# Side-chain swaps in a minibinder against a nuclear transport factor 2 family protein

The target was a nuclear transport factor 2 family protein from Streptomyces inhibens.

Target sequence: MPTEEIPAAQADLLHRMYEIFNTQDVDDLTRAEFHPDVDWPNVLEGKRIHGVDGVLAYWKRQFAVAHPLVRIEGMAAEQDGRIAVHVRQGLRDANGDHWSDGTIDHVYTFRDGKVAHMEVREGTGPA

Starting binder sequence: DNEEKLKVIKEKMEKLEKYAEELSSFDYDDPEYREEYSEINEKLWEAAKELMKLVNDEDLSDELKRIILNFLEKFIGR

A model of the two together, with the target as the first chain:
């Protein structure tokens, strides 16, 4: 199986991004590492969010009512230079963490060393 | 009893999908729709909140909570 090469800095950033999402401490890393023109999905509303403040506001709406979790289960470089992160969605409550049966893909584009675009795609998992 | 709870869960999931579809059809560039958009957006988020609160409800079985989470998986947790 060919090993796709993901730059170490981008892989480290992605792991940190999911860690801060799970702890809900998102402001500093997101403001530092997202492109100012970041293009982010609002799958719930079927729309795109533009800009860091919009992404943070969207996440914080969720944090106000729940504790969503995402777990990285793999990463793969795409032929076009994007990075697919294979994730499992969860929710935390007073009794522990609950995880979905399937996975989804978060497909990232980086520009100028910063997160510029993400697309939610049906899960394909590691090939 | 689980059958009755499942029916309520499915009705809430259908409500969320209905509001999401309505929002996806809005023309964001038309300021006359701003108030209507805001009303439907609030209903959508209330429906999503209701489902997320049910996942936190200790009276639901793990099976029912998993059904809700599998439904929500692509909508939340980014």
């Amino acid at each position: 199986m060919p090993t796709e090469e993901i730059p170490a800095a981008q892989a480290d950033l992605l792991h940190r991004m999911y860690e801060i999402f799970n702890t809900q401490d998102v402001d500093d890393l997101t403001r530092a590492e997202f492109h100012p023109d970041v293009d982010w999905p609002n799958v719930l509303e079927g729309k795109r969010i533009h800009g860091v403040d919009g992404v943070l506001a969207y996440w914080k709406r969720q944090f106000a009512v729940a504790h969503p979790l995402v777990r990285i289960e793999g990463m793969a470089a795409e032929q076009d230079g994007r990075i697919a992160v294979h994730v499992r969605q969860g929710l935390r409550d007073a009794n522990g963490d609950h995880w979905s049966d399937g996975t989804i893909d978060h497909v990232y584009t980086f520009r100028d060393g910063k997160v510029a675009h993400m697309e939610v795609r049906e899960g394909t998992g590691p090939a | 009893d689980n059958e009755e709870k499942l029916k309520v869960i499915k009705e809430k999931m259908e409500k969320l999908e209905k509001y999401a579809e309505e929002l996806s059809s809005f023309d964001y560039d038309d300021p006359e729709y701003r108030e209507e958009y805001s009303e439907i957006n609030e209903k959508l988020w209330e429906a999503a909140k209701e489902l997320m609160k049910l996942v936190n409800d200790e009276d639901l079985s793990d099976e029912l909570k998993r059904i809700i989470l599998n439904f929500l998986e692509k909508f939340i947790g980014r």

Every structure here was computed, and every verdict on binding is a prediction drawn from a modeled interface rather than a measurement.

1. With the swap E58D, predicted binding weakened relative to the running best, at this point the starting design. Glu58, in a binder loop, only grazed the target's Asn95, and the shorter aspartate did the same. Elsewhere, the binder's Asn41 lost its hydrogen bond to the target's Arg61. That loss may have mattered, but the local contacts did not explain the result.

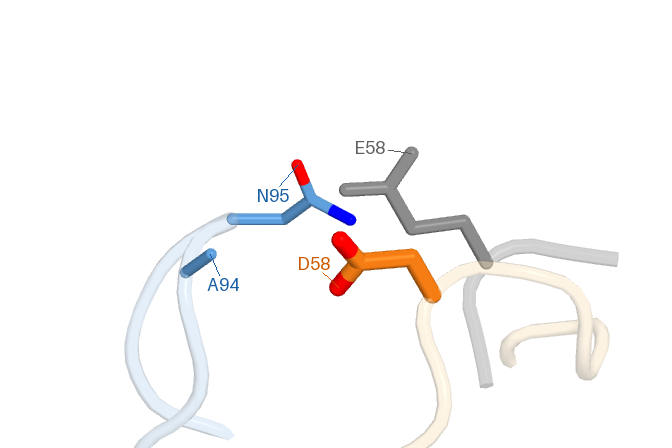
The E58D swap, with the old side chain in gray, the new one in orange and the target's Ala94 and Asn95 in blue. Here and below, any dashes link polar atoms that lie close in one sampled model; the description keeps to bonds found in a majority of the models.

2. For the binder carrying F75Y, predicted association with the target was favored over the running best. Phe75, in helix 3, rested against the target's Leu44, and tyrosine preserved this pairing of aromatic ring and aliphatic side chain. The added hydroxyl found no evident partner on the target, and the binder's Lys65 lost a salt bridge to the target's Asp93, so the contacts left the gain unexplained. F75Y was carried forward.

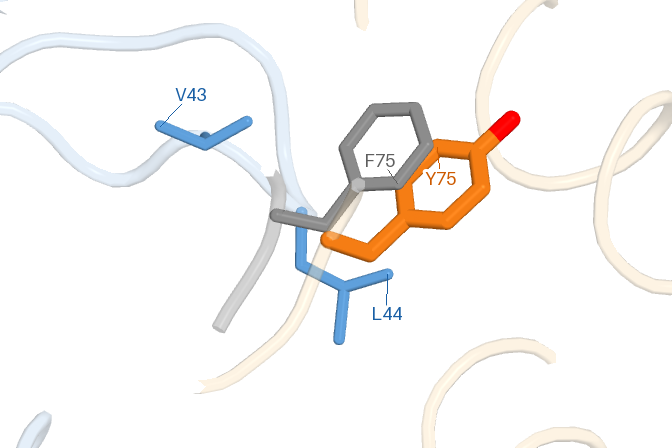
The F75Y swap beside the target's Val43 and Leu44.

3. Of the running best and the Y37D mutant, neither was predicted to be the better binder. Tyr37, in helix 2, had hydrogen-bonded to the target's Glu45 and Lys47, whereas aspartate formed a salt bridge with Lys47. The charge pair apparently made up for the lost hydrogen bonds and little more, and the swap was not kept.

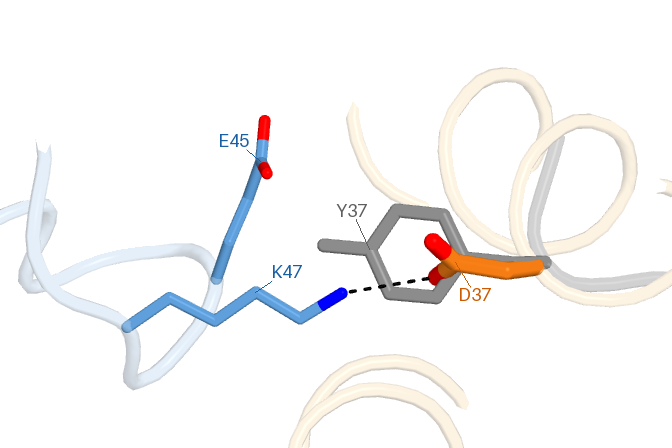
The Y37D swap with the target's Glu45 and Lys47.

4. With A20V, predicted binding was essentially unchanged relative to the running best. Ala20, in helix 1, lay just within reach of the target's Leu44, and the bulkier valine made no firmer contact. The extra nonpolar surface seemed to go unused at the interface, so alanine stayed.

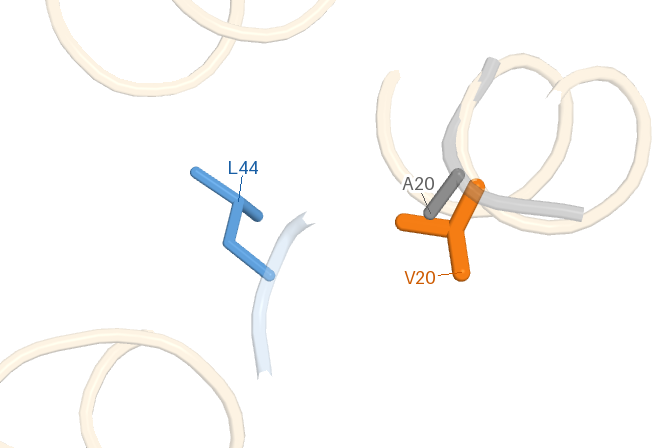
The A20V swap near the target's Leu44.

5. For the binder carrying N56K, predicted association was strongly disfavored relative to the running best. Asn56, in helix 2, had lain against the target's Ala94 and hydrogen-bonded to its backbone. Lysine merely brushed the target's Val65 and Asp93. A short amide can meet a backbone group at close range, an arrangement that a long, flexible amine probably could not reproduce. Contacts shifted elsewhere too, and new hydrogen bonds from the binder's Asn70 to the target's Asp101 did not rescue the mutant.

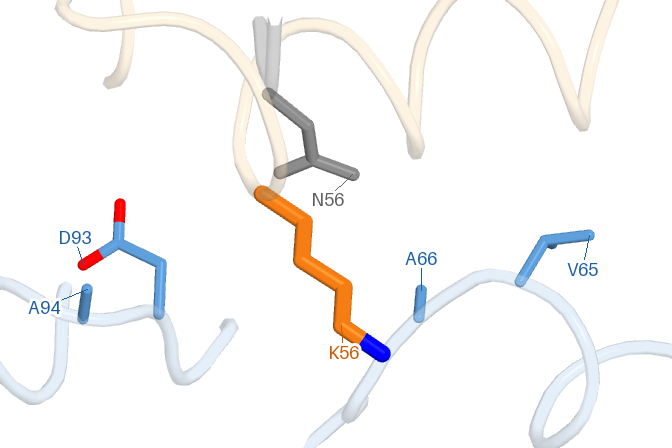
The N56K swap among the target's Val65, Ala66, Asp93 and Ala94.

6. Between the running best and the L44Y mutant, the better predicted binder was the running best. The binder's Leu44, in helix 2, had fitted against the target's own Leu44 and its neighbor Glu45. Tyrosine kept only the leucine contact, while the adjacent binder residue, Trp45, lost its packing on that same leucine. The larger, more rigid ring may have crowded a closely fitted patch.

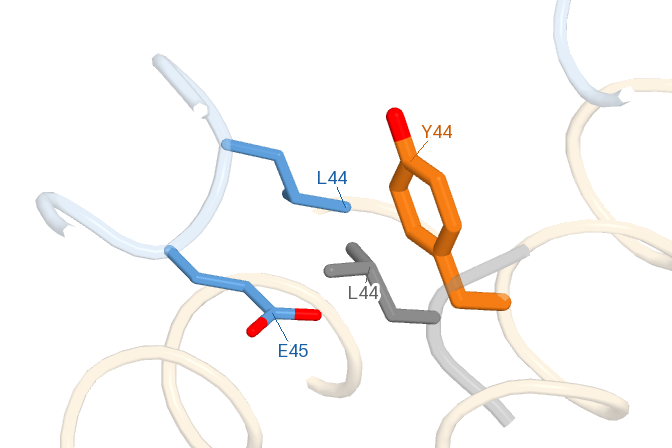
The binder's L44Y swap against the target's Leu44 and Glu45.

7. With D62A, predicted binding fell relative to the running best. Asp62, in helix 3, had touched the target's His98 and hydrogen-bonded to it, whereas alanine made no lasting contact with the target. The binder's Tyr37 also lost its hydrogen bonds to the target's Glu45 and Lys47, although new contacts appeared elsewhere. The cost could therefore have reflected either the missing carboxylate or the wider rearrangement.

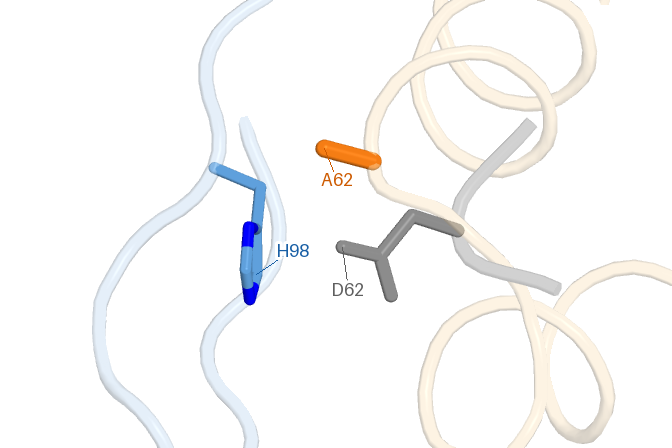
The D62A swap beside the target's His98.

8. For the binder carrying E73P, modeled association was less favorable than for the running best. Glu73, in helix 3, had hydrogen-bonded to the target's Gln89 and lain along Gln89, Leu91 and Ser100. Proline held on to Gln89 alone, through packing and a backbone hydrogen bond, and the binder's Ile76 also parted from the target's Leu91. Proline has a short reach and lacks the amide hydrogen that a helix uses, so lost packing and local strain were both plausible causes.

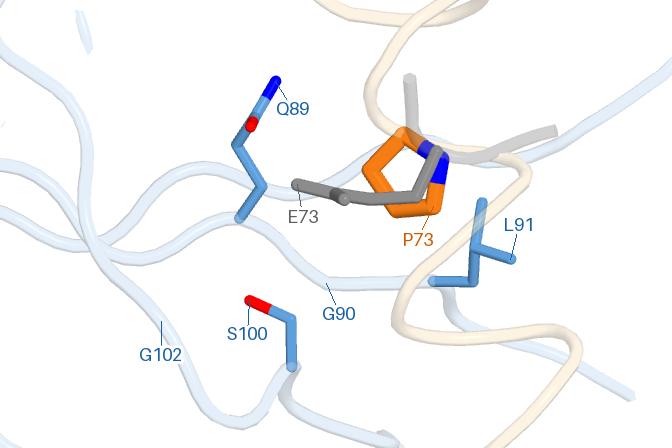
The E73P swap with the target's Gln89, Leu91 and Ser100.

9. Of the running best and the E42A mutant, the running best was expected to bind better. Glu42, in helix 2, had formed a salt bridge with the target's Arg61, and alanine offered neither the charge nor the length to replace it. The binder's Glu73 also lost its hydrogen bond to the target's Gln89. The simplest reading was that an acidic partner for Arg61 helped the interface.

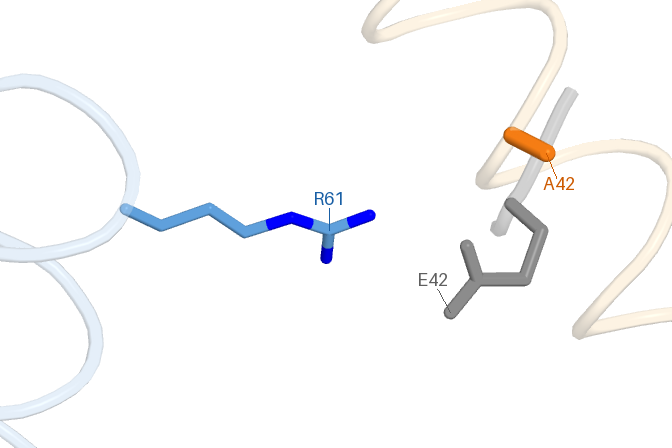
The E42A swap near the target's Arg61.

10. With Y37E, predicted binding improved relative to the running best. As aspartate had done at this helix 2 position, glutamate traded the tyrosine's hydrogen bonds to the target's Glu45 and Lys47 for a salt bridge with Lys47. Since aspartate had only broken even, charge alone could not account for the gain. The extra methylene may have let the carboxylate meet the lysine with better geometry. Y37E joined F75Y in the running best.

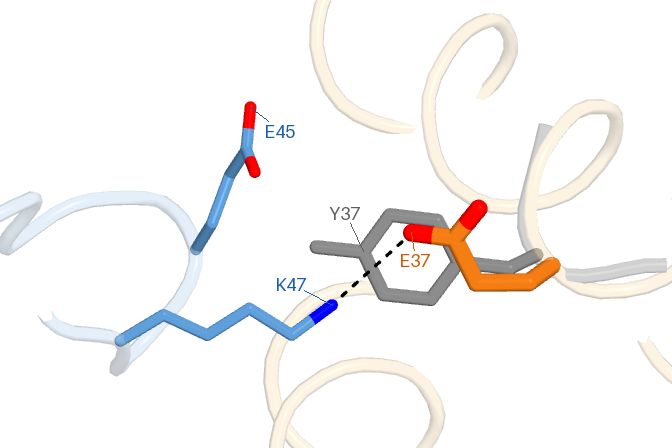
The Y37E swap with the target's Glu45 and Lys47.

11. For the binder carrying M52N, predicted association was disfavored relative to the running best. Met52, in helix 2, had stretched across the target's Val65, Ala66 and Asp93. Asparagine hydrogen-bonded to the backbone of Val65 but packed only against Ala66, and the binder's Asn56 lost its hold on the target's Ala94. The new hydrogen bond seemed a poor exchange for a long, pliable side chain covering a largely nonpolar patch.

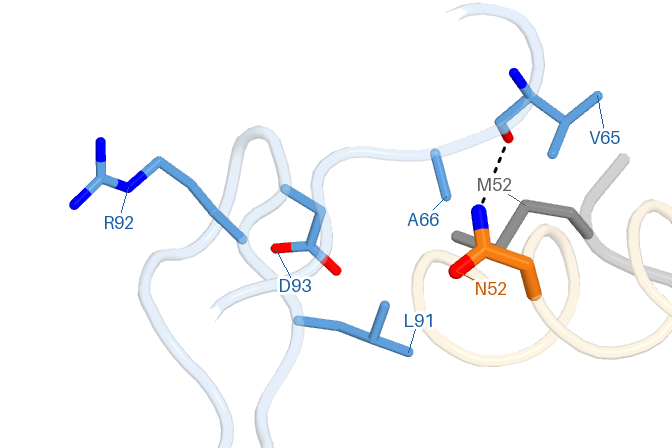
The M52N swap among the target's Val65, Ala66, Leu91 and Asp93.

12. Between the running best and the W45L mutant, the better predicted binder was the running best, by a wide margin. Trp45, in helix 2, had nestled among the target's Leu44, Tyr58, Arg61, Gln62 and Val65 while hydrogen-bonding to Glu45. Leucine reached only Val65. Nearby, the binder's Glu42 lost its salt bridge and the binder's Leu44 its packing on the target. Hydrophobic character alone was evidently insufficient, and the broad indole probably also kept its neighbors seated.

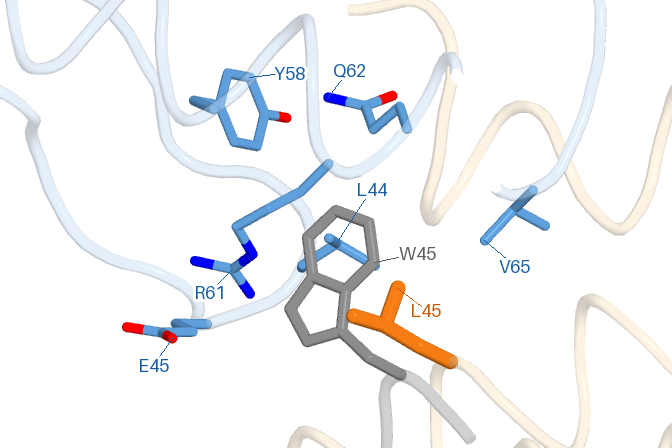
The W45L swap amid the target's Leu44, Glu45, Tyr58, Arg61, Gln62 and Val65.

13. With W45Y, predicted binding weakened sharply relative to the running best. The mutant could not be placed on the target with confidence, so no new contacts could be compared with those of tryptophan. Tyrosine is also aromatic and can donate a hydrogen bond, but its ring is smaller and its donor points elsewhere. Together with the leucine result, this suggested that the site depended on the particular size and shape of the indole.

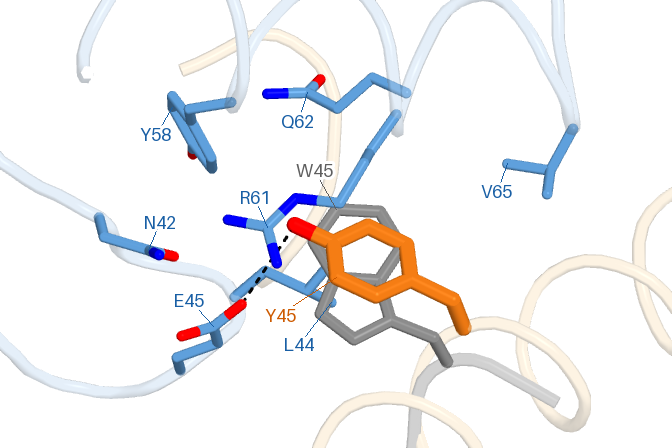
The W45Y swap with the target's Leu44, Glu45, Tyr58, Arg61, Gln62 and Val65.

14. For the binder carrying K5H, predicted association was on par with the running best. Position 5 lay in helix 1, where neither lysine nor histidine engaged the target in any sustained way. A change of shape and charge there presumably had little to act on, and the swap was not adopted.

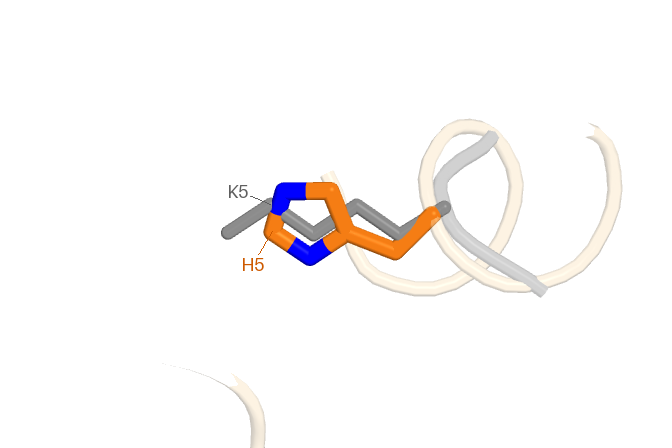
The K5H swap, with no target residue near enough to be drawn.

15. Of the running best and the N41D mutant, the running best was predicted to bind far better. Asn41, in helix 2, had hydrogen-bonded to the target's oppositely charged Glu45 and Arg61, a task suited to an amide, which both donates and accepts. Aspartate made a salt bridge with Arg61 but set a negative charge close to Glu45. As the side chains are nearly the same size, repulsion and the missing donor were the likely causes.

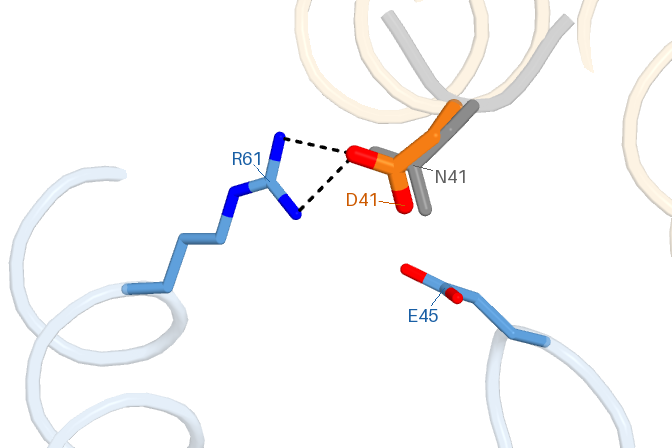
The N41D swap with the target's Glu45 and Arg61.

16. With Y28I, predicted binding stayed about level with the running best. Tyr28, in a binder loop, had leaned on the target's Lys47 and hydrogen-bonded to it. Isoleucine retained the packing without the hydrogen bond, which suggested that the bond added little, as is common where water can take a partner's place. Tyrosine remained in the running best.

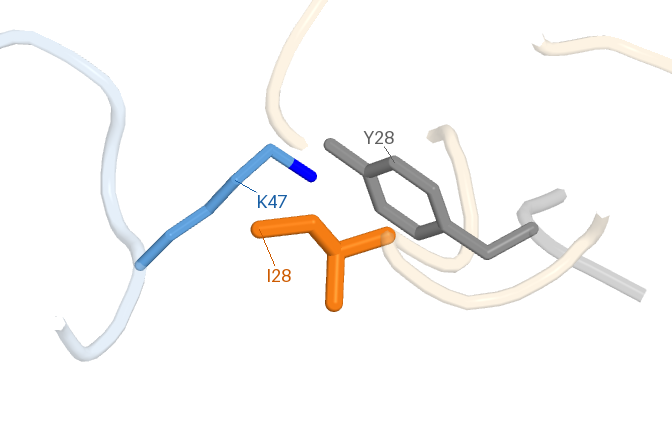
The Y28I swap beside the target's Lys47, with the old binder laid onto the new pose.

17. For the binder carrying L69H, computed association was disfavored relative to the running best. Leu69, in helix 3, had sat against the target's Leu91, His98, Trp99 and Ser100. Histidine kept Leu91 and His98 and added a hydrogen bond to Asp93, but gave up Trp99 and Ser100. The binder's Asp62 also let go of His98. As at position 52, a new polar bond apparently failed to repay the loss of broader packing.

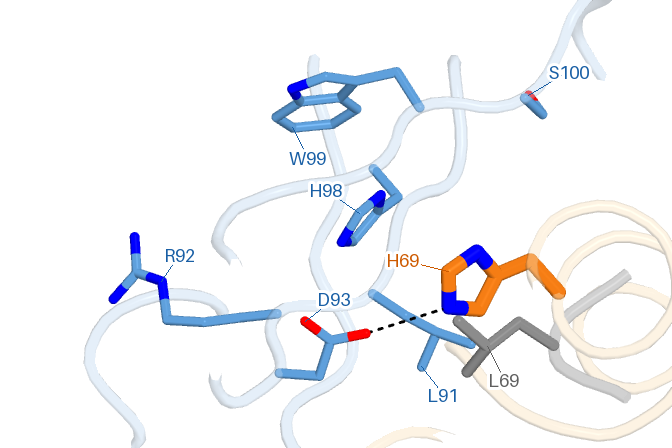
The L69H swap among the target's Leu91, Asp93, His98, Trp99 and Ser100.

18. Between the running best and the N41L mutant, the better predicted binder was the running best. Leucine lay against the target's Glu45 but could not reproduce the asparagine's hydrogen bonds to Glu45 and Arg61, and the binder's Leu23 lost contact with Glu45. The penalty was smaller than with aspartate, consistent with a cost for removing the amide and a further cost for placing an acid at this spot.

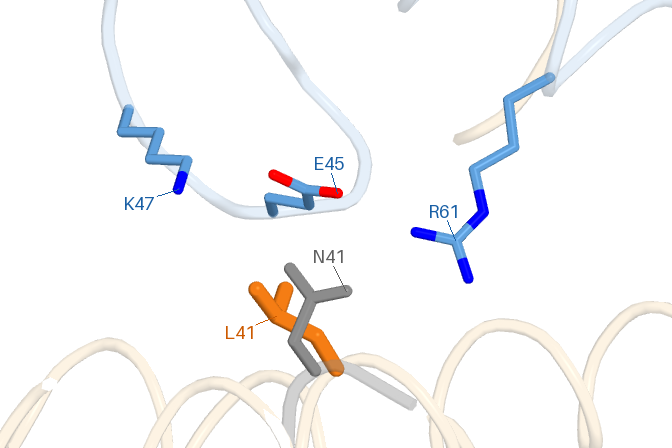
The N41L swap near the target's Glu45, Lys47 and Arg61.

19. With R78N, predicted binding improved relative to the running best. Arg78, at the tip of the binder's C-terminal loop, had touched the target's Val43 and Ile104 and formed a salt bridge with Glu122. Asparagine instead settled against the target's Val43 and Tyr58, hydrogen-bonding to Tyr58 and to the backbone of Pro41, while its own backbone bonded to the target's Trp59 and Gln62. The compact amide probably let the chain end tuck in closely enough to outweigh the lost charge pair. Elsewhere, helix 3 contacts shifted from the target's His98 toward Trp99. R78N was kept.

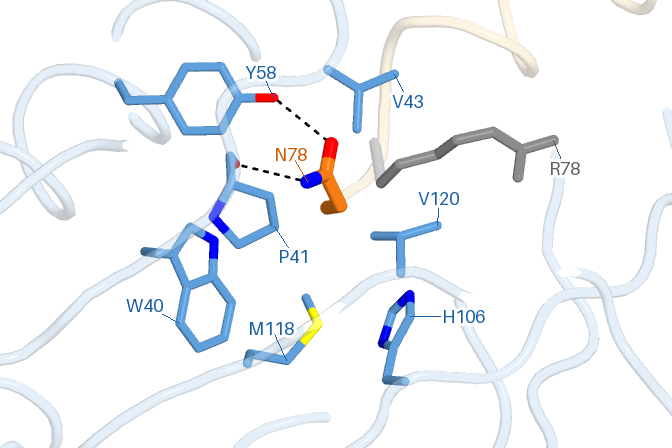
The R78N swap among the target's Trp40, Pro41, Val43 and Tyr58.

The best design overall combined Y37E, F75Y and R78N. It was predicted to bind far better than the starting design, and its interface was modeled with confidence.

Final binder sequence: DNEEKLKVIKEKMEKLEKYAEELSSFDYDDPEYREEESEINEKLWEAAKELMKLVNDEDLSDELKRIILNFLEKYIGN

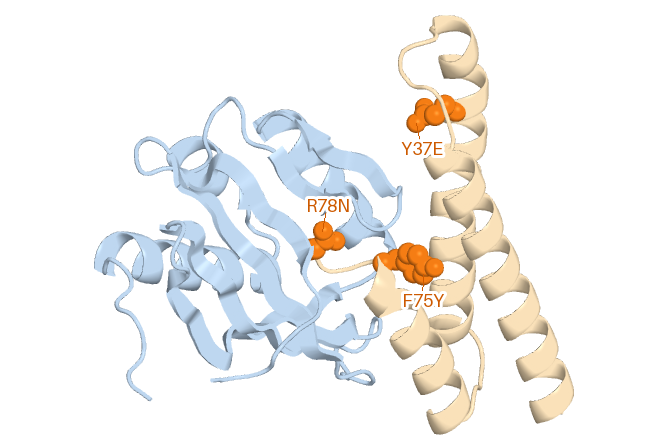
The whole final complex, with the target in pale blue, the binder in pale orange and the side chains that differ from the start as orange spheres.

Against this target, the predictions favored an interface centered on the binder's helix 2. They called most strongly for tryptophan at position 45, among the target's Leu44, Tyr58, Arg61, Gln62 and Val65, and for short neutral amides at 41, bridging the target's Glu45 and Arg61, and at 56, meeting the backbone of its Ala94. Around these they preferred glutamates at binder positions 37 and 42, paired with the target's Lys47 and Arg61 respectively. They also favored nonpolar packing by the binder's Leu44, Met52 and Leu69, tyrosine over phenylalanine at 75, and a compact, hydrogen-bonding asparagine at 78.

The changes to avoid, on these predictions, were a smaller side chain at binder position 45, an acid or a leucine at 41, lysine at 56, a bulky ring at 44 and proline at 73. Trimming the acids at 42 or 62 to alanine was also unfavorable, as was shortening Glu58, for no clear reason, while the swaps tried at 5, 20 and 28 made little difference. New polar contacts were not enough in themselves: the predictions went against those that cost nonpolar packing, as at 52 and 69, and favored those whose side chain appeared to have the length to fit its partner.